# Reading the interface of a minibinder against a TPM domain

The target is a TPM domain-containing protein from Pseudomonadota, possibly one domain of a longer chain. Its site spans helices, loops and strands, mixing charged and hydrophobic side chains.

Target sequence: MAQIWGRLRRFLAHRWIDVGDAHKALPRAALERLERRISASEQRHTGEVCICVEAALPTSYLLRDATPRERAVAMFGKLRVWDTEHNNGVLIYLLLAEHAIELVADRGLNRHVDAPHWQAVVAQLGQVLRRGSVEDGLTTALEEVSAVLVMHFPQAQGTPRTNSLPDHIELR

Starting minibinder, 81 residues: SSAHIRKVKKQFEEGTREVEARKVEIRAAAERIKKALGLKSEADLRALQILVEEAMEAVEDTFFVNLMLKNGADPVTINWN

Every structure and effect on binding here comes from computation, not experiment. Each variant is built on the current lead, the best design so far, and compared with it.

## 1. D to I at position 61, P to L at position 75

Binder D61, in helix 2, forms salt bridges with target R71 and K78 and hydrogen-bonds to target Y61. Binder P75, in the strand, touches target V73. This pair of mutations is expected to weaken the complex greatly.

No reliable pose emerges. Losing the charge pairs is a plausible cause, but the two mutations can't be separated.

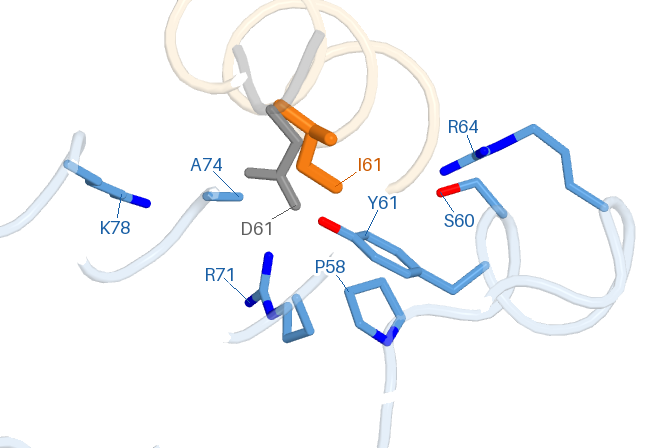
D61I, with the old side chain gray, the new one orange, and target residues including Y61, R71 and K78 blue. The close-ups each come from a single predicted structure, whose polar contacts are dashed; the text counts only contacts that most of the models share.

## 2. I to H at position 5

Binder I5, in helix 1, rests against target T84. Applied to this binder, histidine is predicted to benefit binding, and it is carried forward.

H5 touches target W82, D83 and T84 and hydrogen-bonds to D83. A polar ring probably suits this largely polar loop better than a hydrocarbon does.

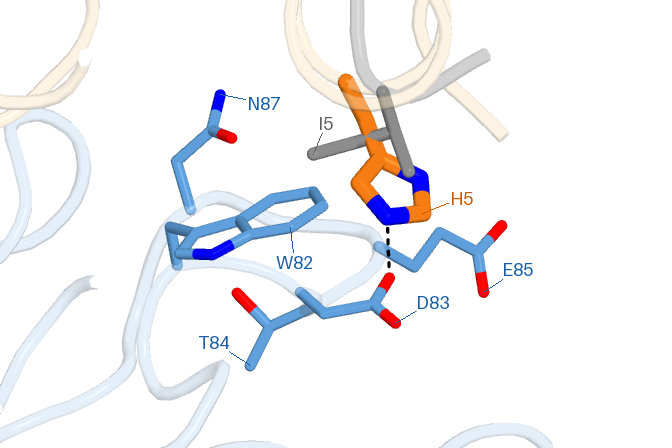
I5H beside target W82, D83 and T84.

## 3. H to L at position 4

Binder H4, in helix 1, lies against target R107 and hydrogen-bonds to it. The predicted binding outlook is neutral, so H4 stays.

Leucine keeps the contact without the bond. Elsewhere, the backbone of binder N71 bonds to R107 and binder I78 meets target Q119, which may compensate.

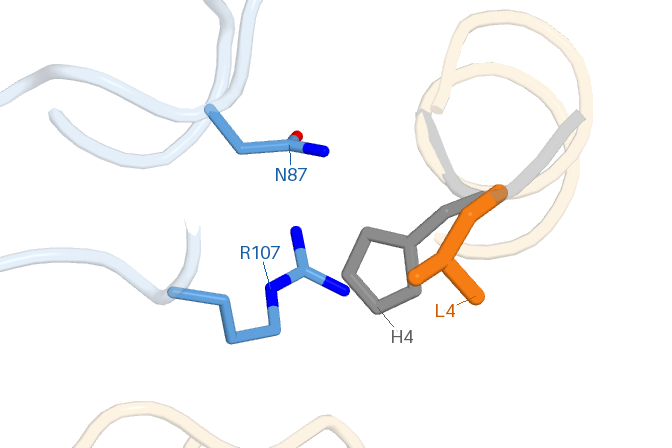
H4L near target N87 and R107.

## 4. N to Y at position 79

Binder N79, in the strand, has no consistent target partner at this stage. For this variant, we'd expect binding on par with the current lead's, and N79 stays.

Tyrosine only grazes target A100, so the larger ring seems to add little useful surface.

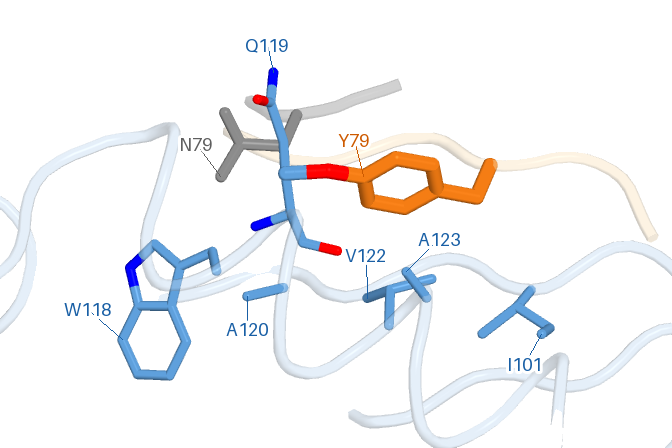
N79Y, with the old binder overlaid on the new pose, near target I101, W118 and V122.

## 5. F to Y at position 64

Binder F64, in helix 2, sits against target A74, G77 and K78. Following this mutation, predicted binding is reduced.

Tyrosine touches the same residues, while binder V65 loses target V73. The added hydroxyl may fit poorly against the target helix, where it finds no bonding partner.

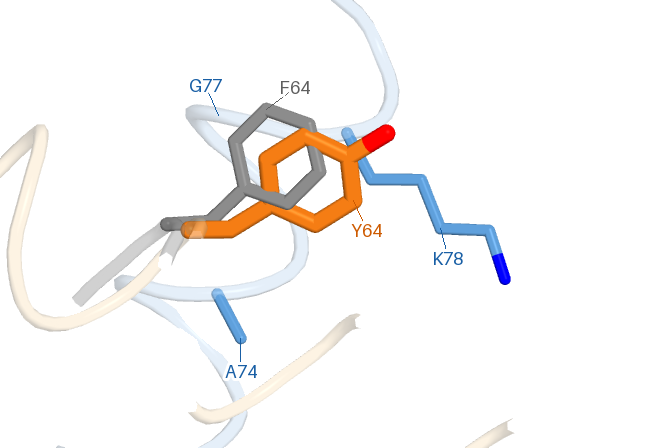
F64Y against target A74, G77 and K78.

## 6. E to Q at position 54

Binder E54, in helix 2, touches target P58 and T59 and hydrogen-bonds to T59 and the backbone of T59 and S60. Glutamine is expected to leave the complex about as strong, so E54 stays.

Q54 keeps only the T59 contact, while binder E57 gains target P58 and loses target R172. Those hydrogen bonds apparently bring little net benefit.

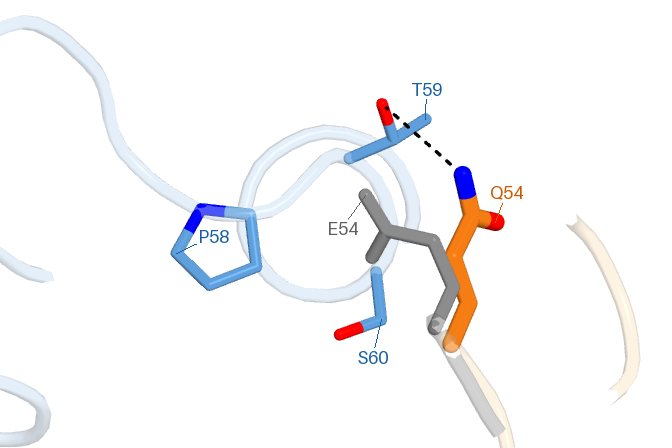
E54Q beside target P58, T59 and S60.

## 7. E to F at position 57

Binder E57, in helix 2, forms salt bridges with target R71, K78 and R172. Here, phenylalanine is predicted to be highly detrimental to binding.

F57 touches only target P58. A neutral ring probably can't replace an acid facing this basic cluster.

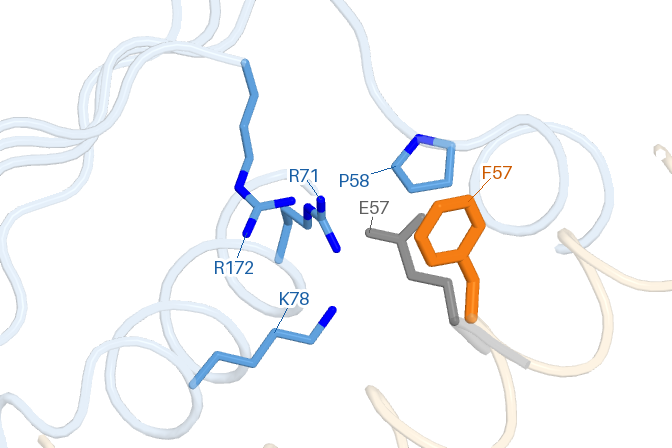
E57F among target P58, R71, K78 and R172.

## 8. T to S at position 77

Binder T77, in the strand, makes no lasting target contact. The modelled binding outlook is positive, and S77 joins H5 in the current lead.

Serine hydrogen-bonds to target E102. Threonine also has a hydroxyl, so removing its methyl may simply let that group turn toward a partner.

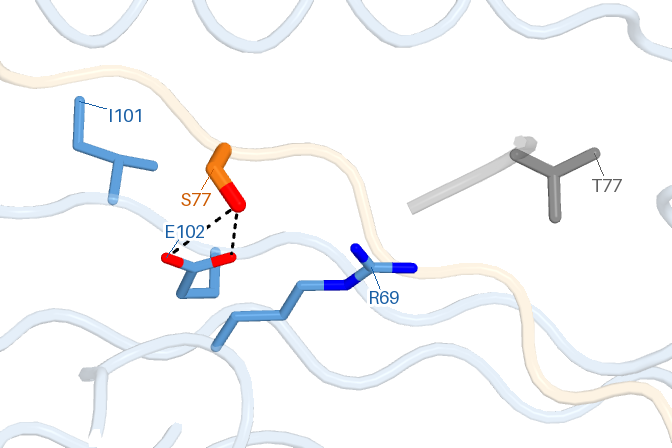
T77S, with the old binder overlaid on the new pose, near target R69, I101 and E102.

## 9. L to Y at position 69

Binder L69, in helix 2, leans on target V73. For this variant, we'd expect weaker binding than the current lead's.

Tyrosine still reaches V73, but binder V65 no longer does. Crowding is possible, though the same loss accompanies the neutral variant 4, so the contacts don't settle it.

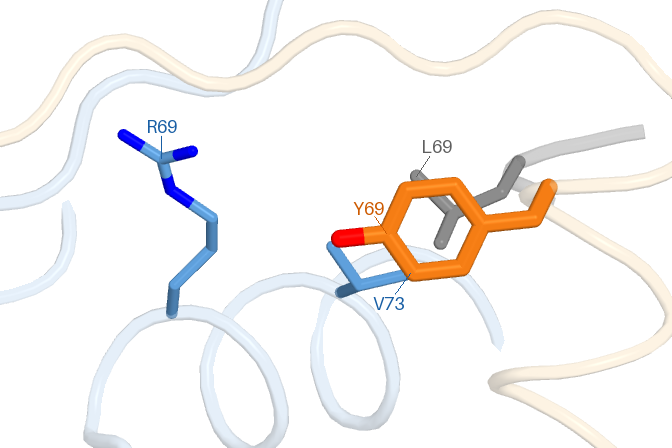
L69Y beside target R69 and V73.

## 10. H to Y at position 5

Binder H5 now lies along target W82 through E85 and hydrogen-bonds to D83. With tyrosine, computed binding is essentially unaltered, so H5 stays.

Y5 loses W82 but keeps the rest, including the bond. A ring that can donate a hydrogen bond to D83 seems to be what counts.

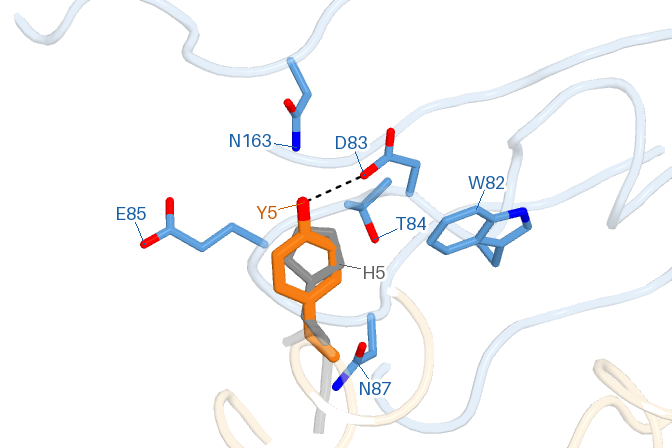
H5Y along target W82, D83, T84 and E85.

## 11. E to F at position 57, with S77 present

In the current lead, binder E57 pairs with target R71 and K78. Phenylalanine is expected to weaken the complex severely.

The ring contacts target P58 and R71, but the salt bridges are gone. As in variant 7, packing looks like a poor substitute for complementary charge.

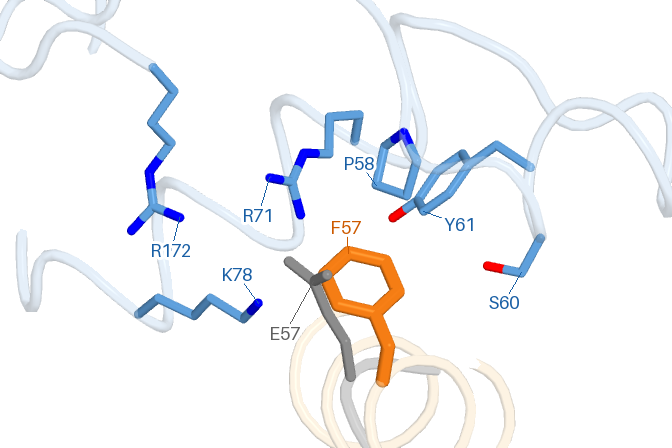
E57F near target P58, R71 and K78.

## 12. W to Y at position 80

Binder W80, in the loop after the strand, nestles among target L96, H99, A100, I101, G126, L129 and R130. Its backbone bonds to H99 and R130. Applied here, tyrosine is predicted to be detrimental to binding.

Y80 instead touches target V122 and A123, and binder V76 gains a backbone bond to target A105. This suggests that the strand slips when the larger indole no longer fills the pocket.

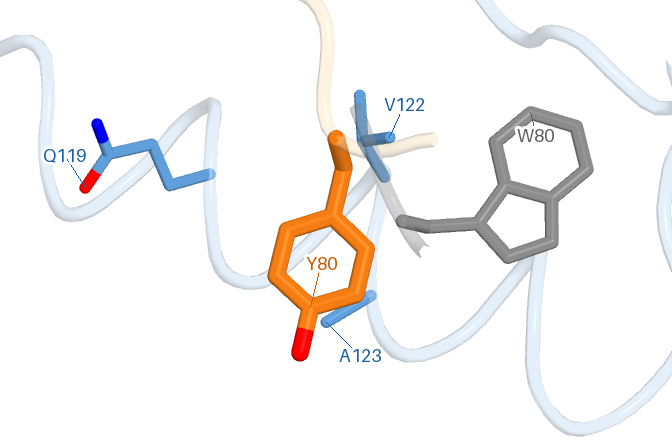
W80Y, with the old binder overlaid on the new pose, near target Q119, V122 and A123.

## 13. D to H at position 61

Binder D61 pairs with target R71 and K78, touches target A74 and bonds to target Y61. The predicted binding outlook is strongly negative.

Histidine hydrogen-bonds to target Y61 and R64 but forms no salt bridge. Binder E57 also loses its bridge to target K78, and binder K9 its bridge to target D83. This single mutation supports the idea that the charge at 61 matters.

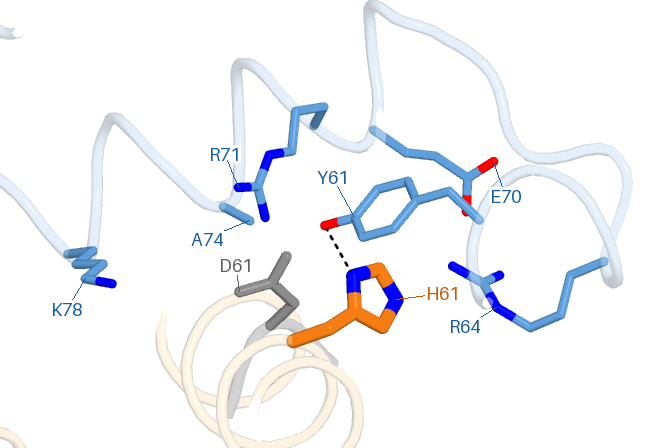
D61H among target Y61, R64, R71 and K78.

## 14. F to L at position 64

Binder F64 covers target A74, G77 and K78. For the leucine variant, we'd expect stronger binding than the current lead's, and L64 is carried forward.

Leucine keeps G77 and K78, while binder I78 gains target I101. Taken with the tyrosine result, this suggests that a smaller nonpolar side chain seats better against the helix.

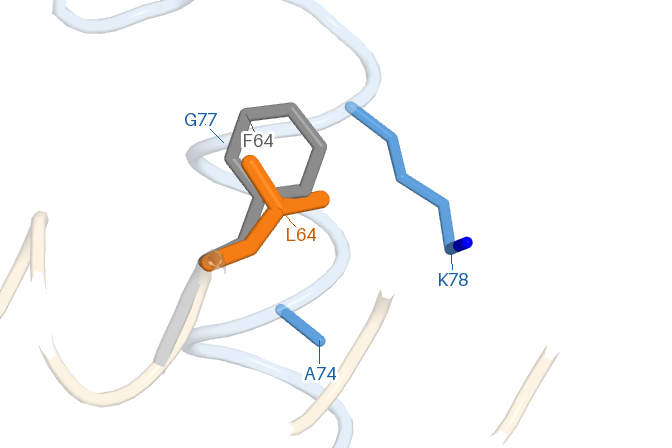
F64L against target A74, G77 and K78.

## 15. S to E at position 77

Binder S77 now hydrogen-bonds to both target R69 and E102. Following this mutation, modelled binding is reduced.

Glutamate forms a salt bridge with R69 but presses against the negatively charged E102. Repulsion probably outweighs the new attraction.

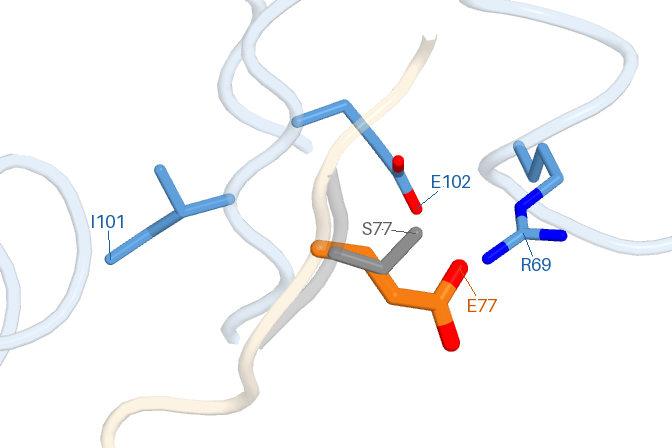
S77E near target R69, I101 and E102.

## 16. E to Y at position 54, D to Y at position 61

Binder E54 contacts target P58 through S60, while binder D61 pairs with target R71 and K78. Together, these mutations are expected to weaken the complex sharply.

Binder Y54 touches target S60 and L63. The binder's new Y61 meets target Y61, R64 and E70, bonding to E70. The salt bridges from 61 disappear, as does binder E57's bridge to R71. Variant 13 makes position 61 the likelier cause, though neither tyrosine is tested alone.

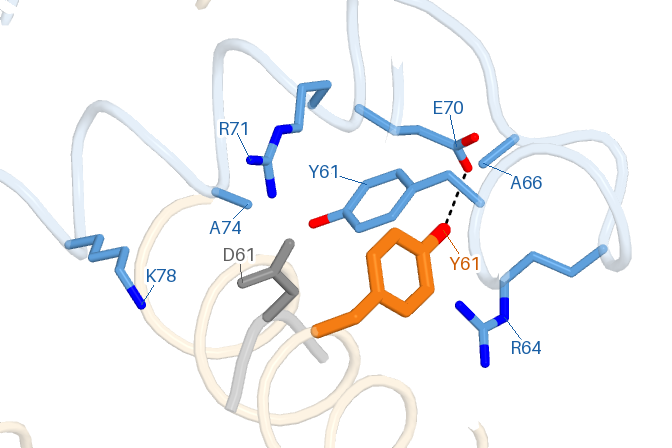
Binder D61Y among target Y61, R64, E70, R71 and K78.

## 17. E to A at position 54, I to M at position 78

Binder E54 hydrogen-bonds to target T59 and S60. Binder I78, in the strand, touches target I101, V122 and A123 and shares a backbone bond with I101. This pair is predicted to benefit binding, and both mutations enter the current lead.

A54 touches S60, while M78 keeps the backbone bond, V122 and A123. Binder E57, A58 and D74 gain target P58, R64 and N110, respectively. The binder may settle more closely, but neither mutation can be credited alone.

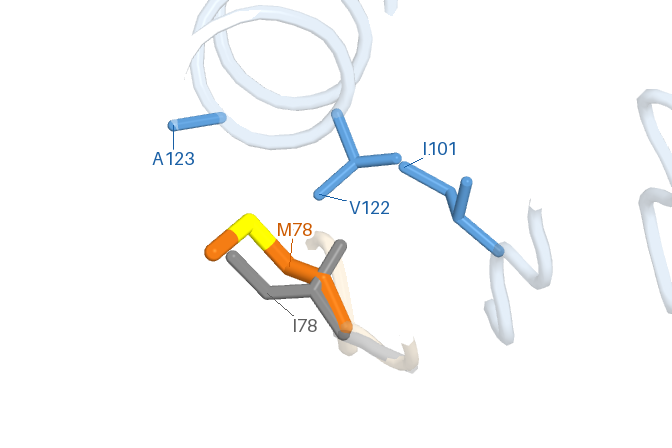
I78M beside target I101, V122 and A123.

## 18. S to R at position 77

Binder S77 links target R69 and E102 through hydrogen bonds. The computed binding outlook for arginine is negative, so serine stays.

R77 forms a salt bridge with E102 but loses R69. As with glutamate, a long charged side chain seems to suit only one of these oppositely charged neighbours.

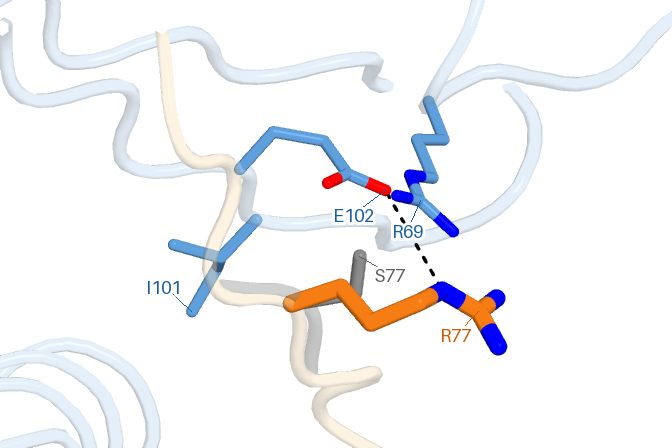
S77R near target R69, I101 and E102.

## What this target wants

The best design overall is variant 17, which carries I5H, E54A, F64L, T77S and I78M. It is predicted to bind far better than the start, with a confidently modelled interface.

Final sequence: SSAHHRKVKKQFEEGTREVEARKVEIRAAAERIKKALGLKSEADLRALQILVEAAMEAVEDTFLVNLMLKNGADPVSMNWN

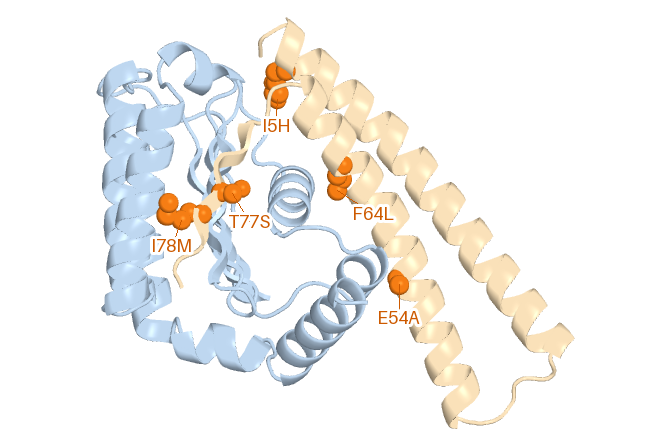
The final complex, with the target pale blue, the binder pale orange, and side chains that differ from the start as orange spheres.

On binder helix 2, the predictions most strongly favor acids at 57 and 61, facing the basic patch around target R71 and K78. Next to them, they favor aliphatic leucines at 64 and 69, which join binder V65 and M68 against the target helix. Position 54 appears not to need its acid, and alanine works there alongside M78.

The binder strand pairs with the backbone of target I101, L103 and A105. Here the predictions favor a small hydroxyl side chain at 77, a hydrophobic one at 78, and tryptophan in the pocket at 80. On helix 1, they favor a hydrogen-bonding ring at 5 for target D83, with binder V8 and F12 covering target W82.

They argue against replacing the acids at 57 and 61, placing a long charged residue at 77, or putting tyrosine at 64, 69 or 80.